# Editing a nanobody against RNA polymerase subunit alpha

The target is DNA-directed RNA polymerase subunit alpha, in this sequence: MMFAEVEMKLAQYAQWAGNPLRPLNFPGRSIYARAIPDTIDEDALPALSDEEARAVGNALLALKQHQPQSHRAIEARFFFRMADDEIGRRCGLGTRKRVHEIRQRGYAFLQGRLSV

The starting nanobody, numbered sequentially along its chain, is: EVQLVESGGGLVQPGGSLRLSCAASGSISSSNAMAWYRQAPGKGRELVAGIFSLGDIIYADSVKGRFTISRDNAKNTLYLQMNSLRPEDTAVYYCAFFELADDDNPGYYYWGQGTLVTVSS

A model of the two together, with the target as the first chain:
């Protein structure tokens, strides 16, 4: 709940990256369905502009450099569509609760970068 | 521009092996996340195996111990070695690369057009 806007932007970014209007290689929407927060209809997410998507991408690159553990958890959650218990087990990040905490730290970092 | 070309699909008997390749044209960073997905007829696309941008590897539970993902950065090629194939592995297999945006790169999710694997009992 605290970072619903950040989670929405990450889901929109994953959708933007797979947008069928991008050249040639359409990724399909099933990848993004599991990354979207429960309160949002996945098929109805507004498209990011290219400018907005670039901002999310730059924030993720900064996260990767400054908090690599949080970047791994967020990448696993949104781009590889893993649940937190799977992330903990498969990525060596501990319990489901620990993974949730790691993602929350990443969301806080991203929120600071994406305000405007 | 990055273009991905999958190859290595085909018809194989249960218990057989195939090696899928995904050759990328253009400049690709070794820090990109990479994955194989598959889609069976009438089903959604699912993750088969992935390499995270920090190098960690993950497999779907249904393929652990049978499939191996790897990459060769010198050849810009992603591989999927598929052993002990079963009829339920029948699908179109897609490779995907993910490149984060930065000041020098626009950031993209690249997909190949797919290669069909048929495992016939």
């Amino acid at each position: 709940m605290m970072f619903a806007e950040v989670e929405m932007k990450l889901a929109q970014y994953a959708q933007w990256a797979g947008n069928p209007l991008r050249p040639l290689n359409f990724p399909g929407r099933s990848i993004y369905a599991r990354a979207i927060p429960d309160t949002i209809d996945e098929d109805a997410l507004p498209a990011l502009s290219d400018e907005e998507a670039r901002a999310v991408g730059n924030a993720l690159l900064a996260l990767k450099q400054h908090q690599p553990q949080s970047h791994r958890a967020i990448e696993a959650r949104f781009f590889f569509r893993m649940a937190d218990d799977e992330i903990g087990r498969r990525c060596g990040l501990g319990t489901r609760k620990r993974v949730h905490e790691i993602r929350q730290r990443g969301y806080a970092f991203l929120q600071g970068r994406l305000s405007v | 521009e990055v273009q991905l070309v999958e190859s290595g699909g085909g018809l194989v008997q249960p218990g057989g092996s195939l090696r899928l390749s995904c050759a990328a044209s253009g400049s690709i960073s070794s820090s990109n996340a990479m994955a194989w997905y598959r889609q069976a007829p009438g089903k959604g696309r699912e993750l088969v195996a992935g390499i995270f941008s920090l190098g960690d590897i993950i497999y779907a539970d249904s393929v652990k111990g049978r499939f191996t993902i790897s990459r060769d950065n010198a050849k810009n090629t992603l591989y999927l070695q598929m052993n002990s194939l079963r009829p339920e592995d029948t699908a179109v297999y897609y490779c995907a690369f993910f490149e984060l945006a930065d000041d020098d790169n626009p950031g993209y999710y690249y997909w190949g057009q797919g290669t069909l694997v048929t495992v016939s009992s």

Every structure here, and the effect of every sequence change, is inferred by computation rather than measured.

1. True or false: changing serine 53 to asparagine and glycine 107 to asparagine weakens the binder? True, predicted binding becomes far weaker, and the starting design remains the baseline. Ser53, in CDR2, hydrogen bonds to the target's Glu75 through both backbone and side chain, while Gly107, in CDR3, just grazes the target's Trp16. The mutant has no reliable modelled position on the target, and either edit could be responsible.

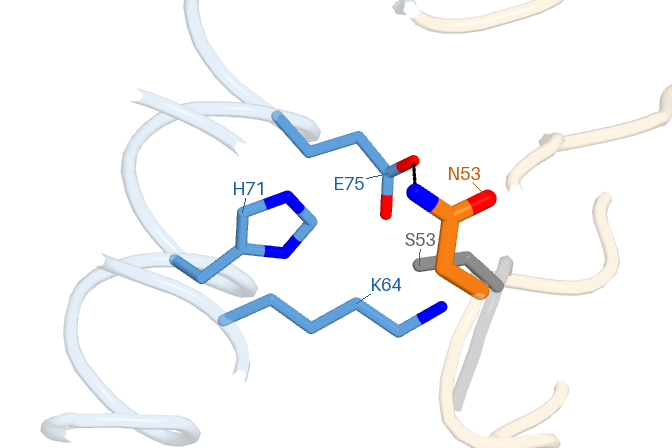
Serine 53 to asparagine near the target's Lys64, His71 and Glu75, with the old side chain gray, the new one orange and target residues blue. Throughout, dashed lines are the polar contacts of just the one model drawn; the text counts only contacts that most of the models share.

2. Does isoleucine 51 to leucine push affinity up or down? Neither, the prediction suggests, so the baseline stands. Both side chains at this CDR2 position only brush the target's Phe80. The binder shifts and CDR3 picks up contacts with the target's Tyr13, Ala17 and Asn58 while leaving Gly57, but these bring no net benefit.

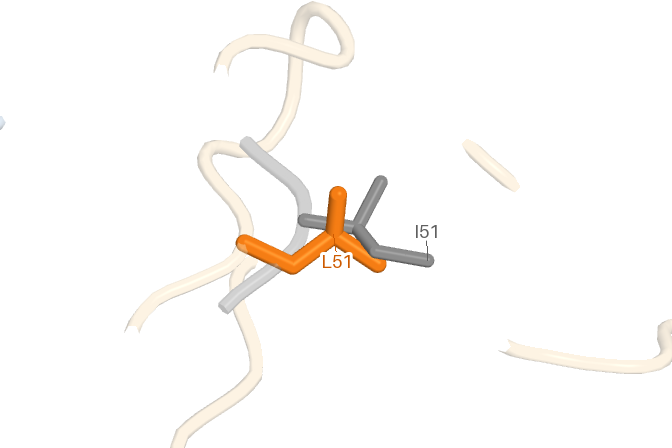
Isoleucine 51 to leucine, with no target residue close enough to be drawn.

3. What effect does tyrosine 108 to leucine have on affinity? None is discernible in the prediction, and the tyrosine stays. It rests against the target's Arg22, whereas leucine leans on Trp16. Trading one contact for another seems to come out even, which suggests this CDR3 position does not require a ring.

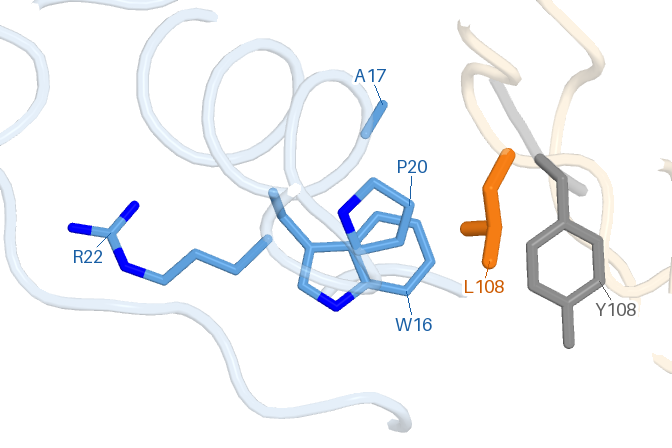
Tyrosine 108 to leucine beside the target's Trp16, Ala17, Pro20 and Arg22.

4. Does serine 53 to asparagine, on its own, do anything to binding? Yes, it weakens predicted binding, and the edit is dropped. Again the binder cannot be placed with confidence. Serine's short hydroxyl side chain reaches the target's Glu75, and a longer amide may not fit the same geometry. The loss is smaller than in the first mutant, hinting that Asn107 added a cost there.

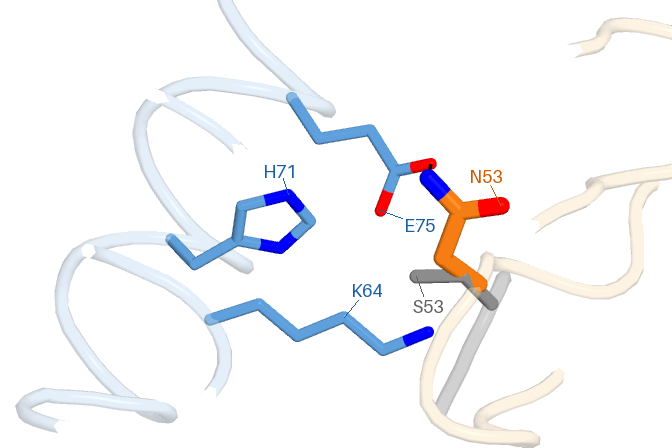
Serine 53 to asparagine with the target's Lys64, His71 and Glu75.

5. Is a mutant with serine 31 to aspartate, leucine 54 to isoleucine and leucine 100 to isoleucine tighter or looser than the baseline? Far tighter, as predicted, and it becomes the baseline. In CDR1, Ser31's backbone hydrogen bond to the target's Lys64 gives way to a salt bridge from Asp31. Ile54 keeps the target's Lys64 and Arg72 but leaves Pro68, and Ile100 keeps Leu61 while trading Leu60 for Gly57. The binder also resettles, adding backbone hydrogen bonds from its Ser53 and Ala101 to the target's Lys64 and Tyr13. The new charge pair is an appealing explanation, but the edits share the credit.

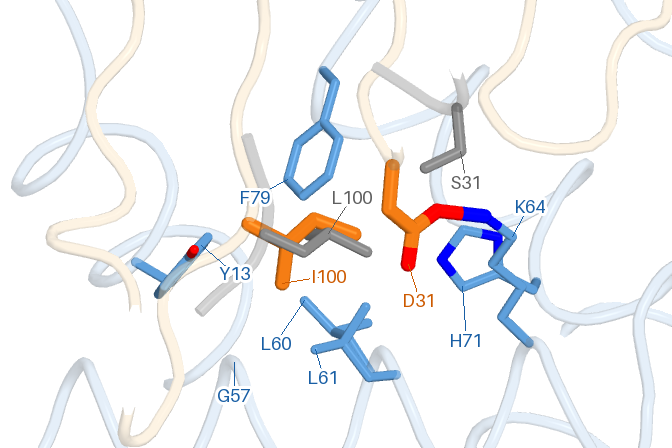
Leucine 100 to isoleucine and serine 31 to aspartate among target residues including Gly57, Leu60, Leu61 and Lys64.

6. Should a mutant with isoleucine 58 to serine, aspartate 102 to glycine and tyrosine 109 to phenylalanine be a priority to make? No, predicted binding falls, and it is set aside. Ile58, in CDR2, covers the target's Phe80, Met82, Arg90 and Cys91, while serine offers only a hydrogen bond to Arg90. Gly102 exchanges contact with the target's Leu61 for a backbone hydrogen bond to Arg54. Phe109 stays on the target's Ala17 and Gly18 but loses Phe79. Uncovering the largely nonpolar patch under Ile58 is a plausible cost, though no edit is isolated.

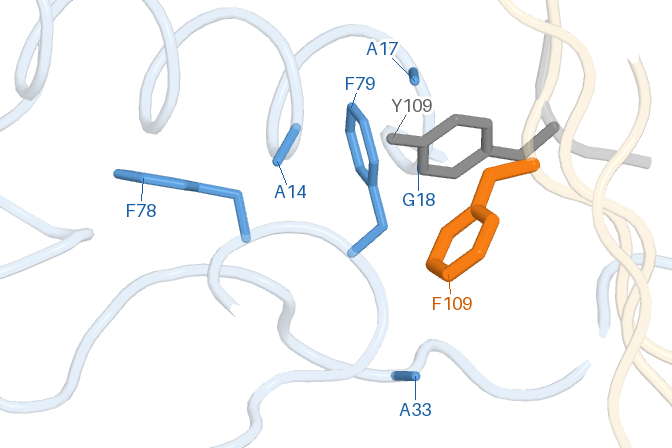
Tyrosine 109 to phenylalanine near the target's Ala14, Ala17, Gly18 and Phe79.

7. True or false: glycine 50 to alanine with aspartate 102 to serine weakens the binder? False, predicted binding strengthens, and both edits join the baseline. Alanine's methyl group, in CDR2, meets the target's Phe80, which glycine hardly reached. Ser102 sits more lightly on the target's Leu61 than aspartate did, and the binder's neighboring Asp103 gains a backbone hydrogen bond to the target's Asn58. The gain could come from filling a small gap, removing a charge from beside a leucine, or both.

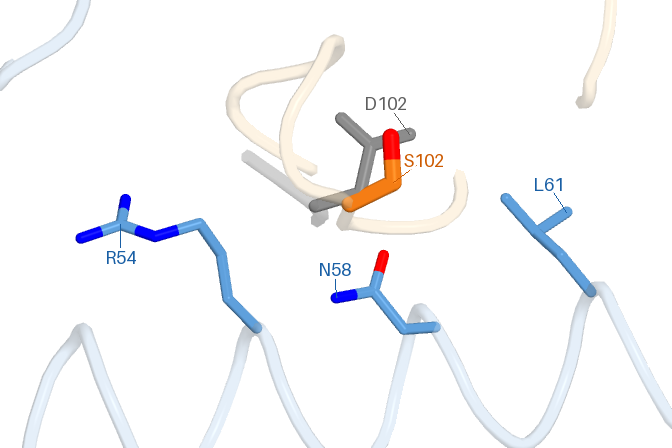
Aspartate 102 to serine near the target's Arg54, Asn58 and Leu61, with the old binder laid onto the new pose.

8. Which way does aspartate 56 to glycine move affinity? Down, and by a lot in the prediction, so aspartate stays. This CDR2 residue lies along the target's Arg72 and forms a salt bridge with it, neither of which glycine can do. The binder shifts and its Ile58 comes off the target's Cys91. A new salt bridge from the framework's Asp61 to the target's Arg90 does not compensate, suggesting that the pairing with Arg72 helps hold CDR2 in place.

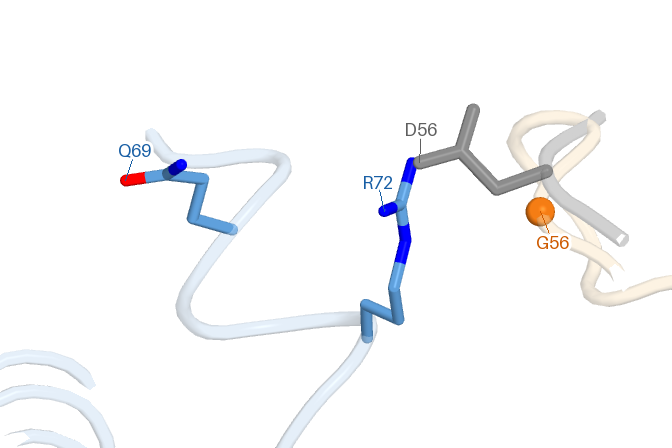
Aspartate 56 to glycine beside the target's Gln69 and Arg72.

9. How do glutamate 99 to glycine and aspartate 104 to serine affect affinity? Predicted affinity decreases sharply, and neither edit is kept. Glu99's salt bridge to the target's Arg29 disappears, leaving a glycine that skims Tyr13. Asp104 had only a faint contact with the target's Phe26, and serine has no consistent partner. The lost bridge and a more flexible CDR3 are the likelier causes of the drop, but the edits are not separated.

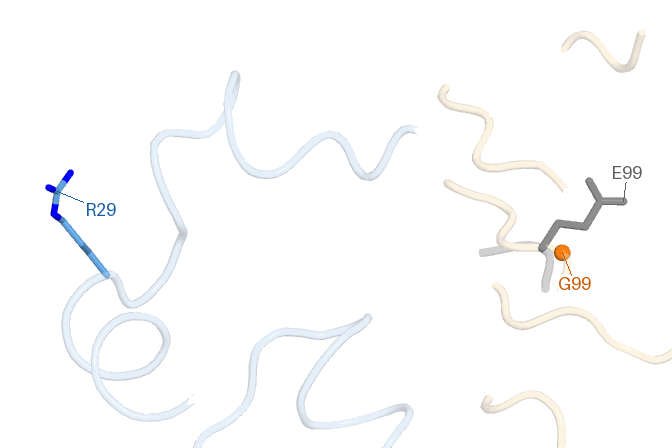
Glutamate 99 to glycine with the target's Arg29.

10. Does tyrosine 109 to phenylalanine, by itself, do anything to binding? Yes, it strengthens predicted binding and enters the baseline. The ring keeps its contacts with the target's Ala17 and Gly18, along with a backbone hydrogen bond to Ala17, and now reaches Ala14 and Phe79. The binder's Phe98 and Ile100 also close onto Phe79, and its Tyr108 onto Trp16, although its Leu47 leaves Phe80. Without the hydroxyl, the ring probably sits better on this nonpolar surface. The sixth mutant's loss therefore more likely came from its other edits or their combination.

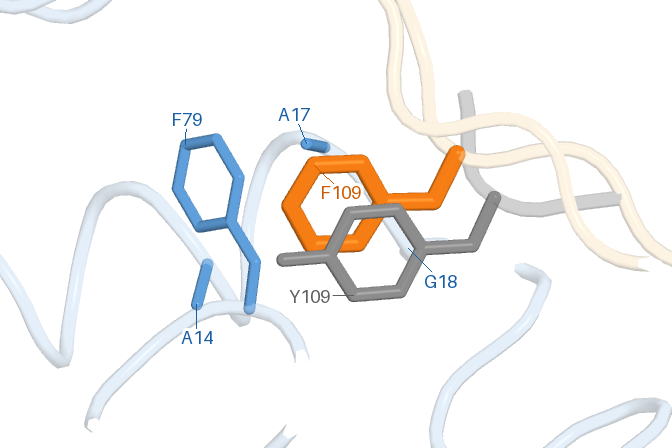
Tyrosine 109 to phenylalanine against the target's Ala14, Ala17, Gly18 and Phe79.

11. With phenylalanine 52 to lysine, tyrosine 59 to phenylalanine and phenylalanine 109 to leucine, is the binder tighter or looser? It is predicted to be far looser, and the baseline holds. Phe52, in CDR2, spans the target's Arg72, Glu75, Ala76, Phe80 and Cys91. Tyr59 bonds to the target's Arg90 through the backbone, which phenylalanine could in principle preserve, and Phe109 fills the patch around Ala17. No trustworthy complex emerges, so it is only a guess that replacing the central Phe52 with a charge does the most harm.

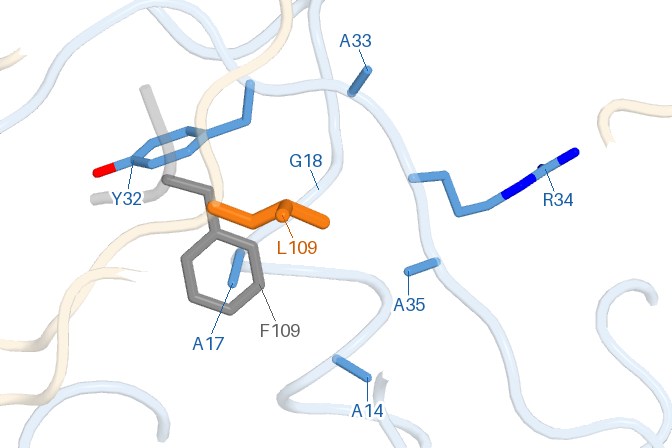
Phenylalanine 109 to leucine near target residues including Ala14, Ala17 and Gly18.

12. Would you prioritize aspartate 56 to glutamate, phenylalanine 98 to isoleucine and proline 106 to serine together? No, predicted binding falls, so the baseline is unchanged. Glu56 retains the salt bridge to the target's Arg72, Ile98 still meets Phe79 and Phe80, and Ser106 is as marginal to Trp16 as proline was. The binder shifts and its Phe109 loses the target's Ala14, but otherwise the contacts explain little.

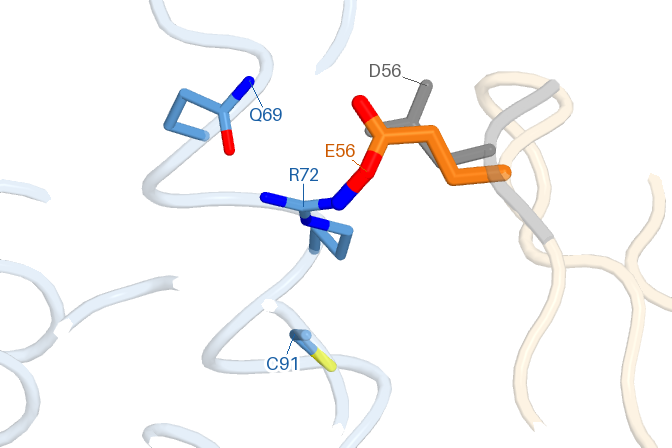
Aspartate 56 to glutamate near the target's Gln69, Arg72 and Cys91.

13. True or false: phenylalanine 52 to leucine with serine 102 to aspartate weakens the binder? True, predicted binding is much weaker, and both edits are discarded. Of Phe52's broad footprint on the target, leucine keeps only Phe80, while Asp102 returns to the target's Leu61. As the binder shifts, its Phe98 and Phe109 lose the target's Phe79 and Ala14. Leucine may be too small to stand in for the ring, though the restored charge could contribute.

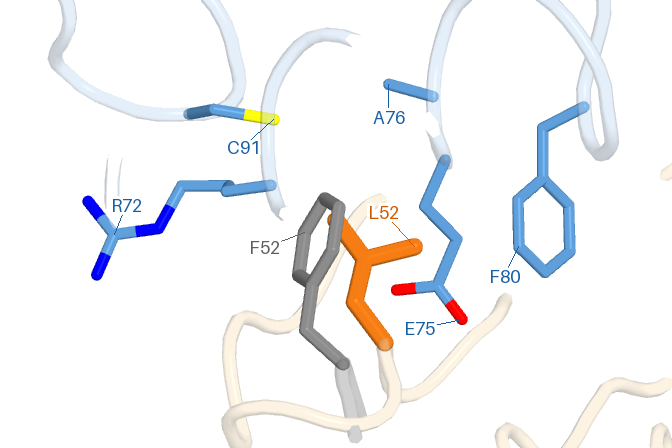
Phenylalanine 52 to leucine among the target's Arg72, Glu75, Ala76, Phe80 and Cys91.

14. Do aspartate 31 to isoleucine and serine 102 to aspartate push affinity up or down? Steeply down, according to the prediction, and neither is carried forward. Asp31 touches the target's Leu61 and pairs with Lys64, a charge isoleucine cannot match. The mutant finds no dependable binding position. Earlier baselines docked with Asp102, which casts suspicion on the edit at position 31 without isolating it.

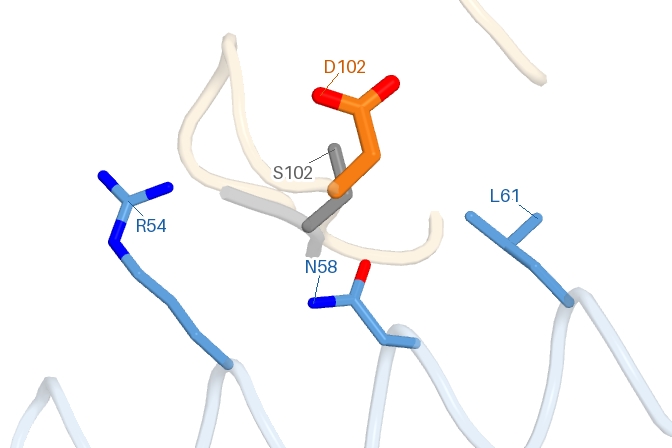
Serine 102 to aspartate beside the target's Arg54, Asn58 and Leu61.

15. What does phenylalanine 98 to tyrosine do to affinity? Predicted affinity decreases greatly, so phenylalanine stays. In CDR3, it nestles against the target's Phe79 and Phe80, whereas tyrosine leaves Phe80 and meets Glu75. The binder moves, pulling its Ile100 off the target's Phe79 and its Phe109 off Ala14. This aromatic cluster seems to have little room for a hydroxyl.

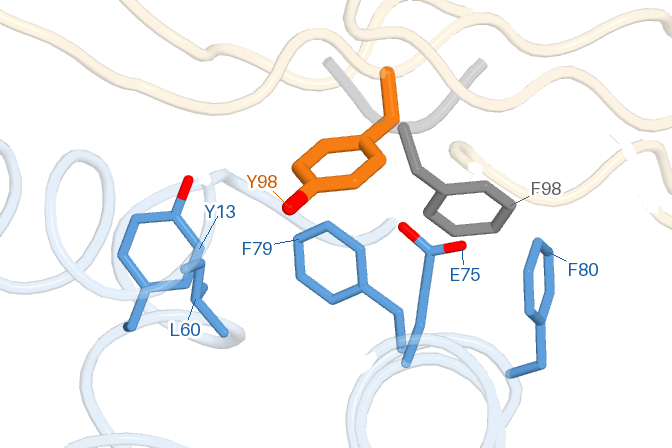
Phenylalanine 98 to tyrosine near the target's Glu75, Phe79 and Phe80.

16. Does glycine 107 to leucine do anything to binding? Yes, it severely weakens predicted binding, and glycine is retained. Although Gly107 scarcely contacts the target's Trp16, the mutant cannot be docked convincingly. CDR3 may need a backbone bend that favors glycine, or simply lack space here. Either would also fit the first mutant, which carried Asn107.

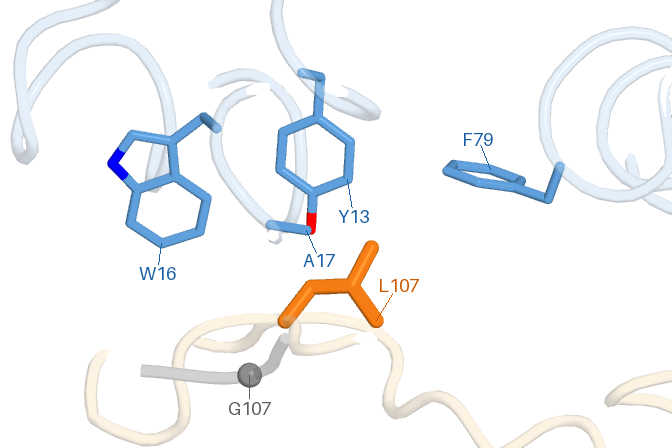
Glycine 107 to leucine near the target's Tyr13, Trp16, Ala17 and Phe79.

17. Relative to the baseline, is the alanine 101 to proline mutant tighter or looser? Far looser in the prediction, and it is not adopted. Ala101 sits against the target's Tyr13 and Trp16, with a backbone hydrogen bond to Tyr13. Proline touches Tyr13 and Gly57 but loses that bond, and the binder's Asp103 loses its backbone bond to the target's Asn58. Proline has no backbone NH and restricts a loop's shape, either of which could account for this.

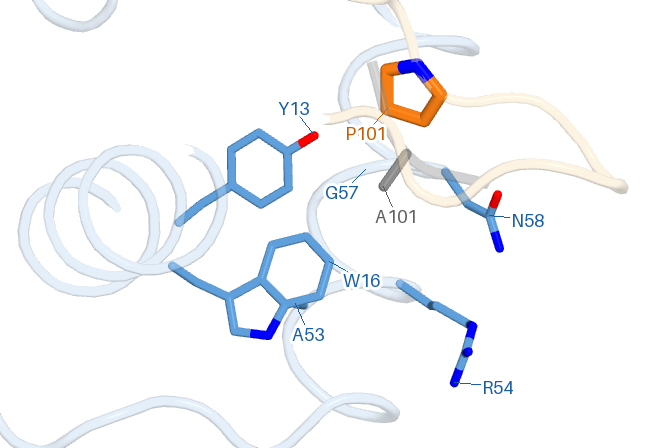
Alanine 101 to proline among target residues including Tyr13, Trp16, Gly57 and Asn58.

The best design is the tenth mutant, which carries Asp31, Ala50, Ile54, Ile100, Ser102 and Phe109. Its interface is modelled with confidence, and it is predicted to bind far better than the start.

Its sequence is: EVQLVESGGGLVQPGGSLRLSCAASGSISSDNAMAWYRQAPGKGRELVAAIFSIGDIIYADSVKGRFTISRDNAKNTLYLQMNSLRPEDTAVYYCAFFEIASDDNPGYFYWGQGTLVTVSS

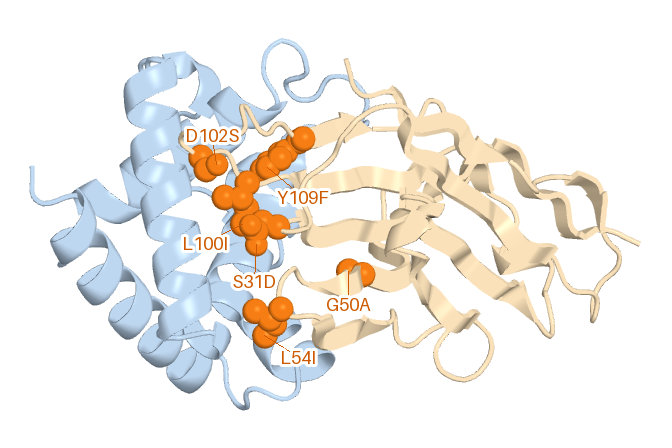
The whole final complex, with the target pale blue, the binder pale orange and the side chains that differ from the start as orange spheres.

For this target, the predictions favor a nonpolar core around its Phe79 and Phe80. On the binder, that means phenylalanines at 52, 98 and 109, supported by Ala50, Ile58 and Ile100. The evidence is most direct at 98 and 109, where phenylalanine beats tyrosine in single edits. Around the core, they favor acidic binder residues facing the target's positive charges: Asp56 for Arg72 and, on evidence from combined edits, Asp31 for Lys64 and Glu99 for Arg29.

Small residues matter too, with the binder's Ser53 bonding to the target's Glu75, Ala101 bonding to Tyr13, and Gly107 apparently letting CDR3 fit. Binder positions 51 and 108 each tolerate leucine. The predictions argue against putting hydroxyls on the core rings, shrinking the nonpolar side chains, stripping those acidic partners, enlarging residue 53 or 107, or placing proline at 101.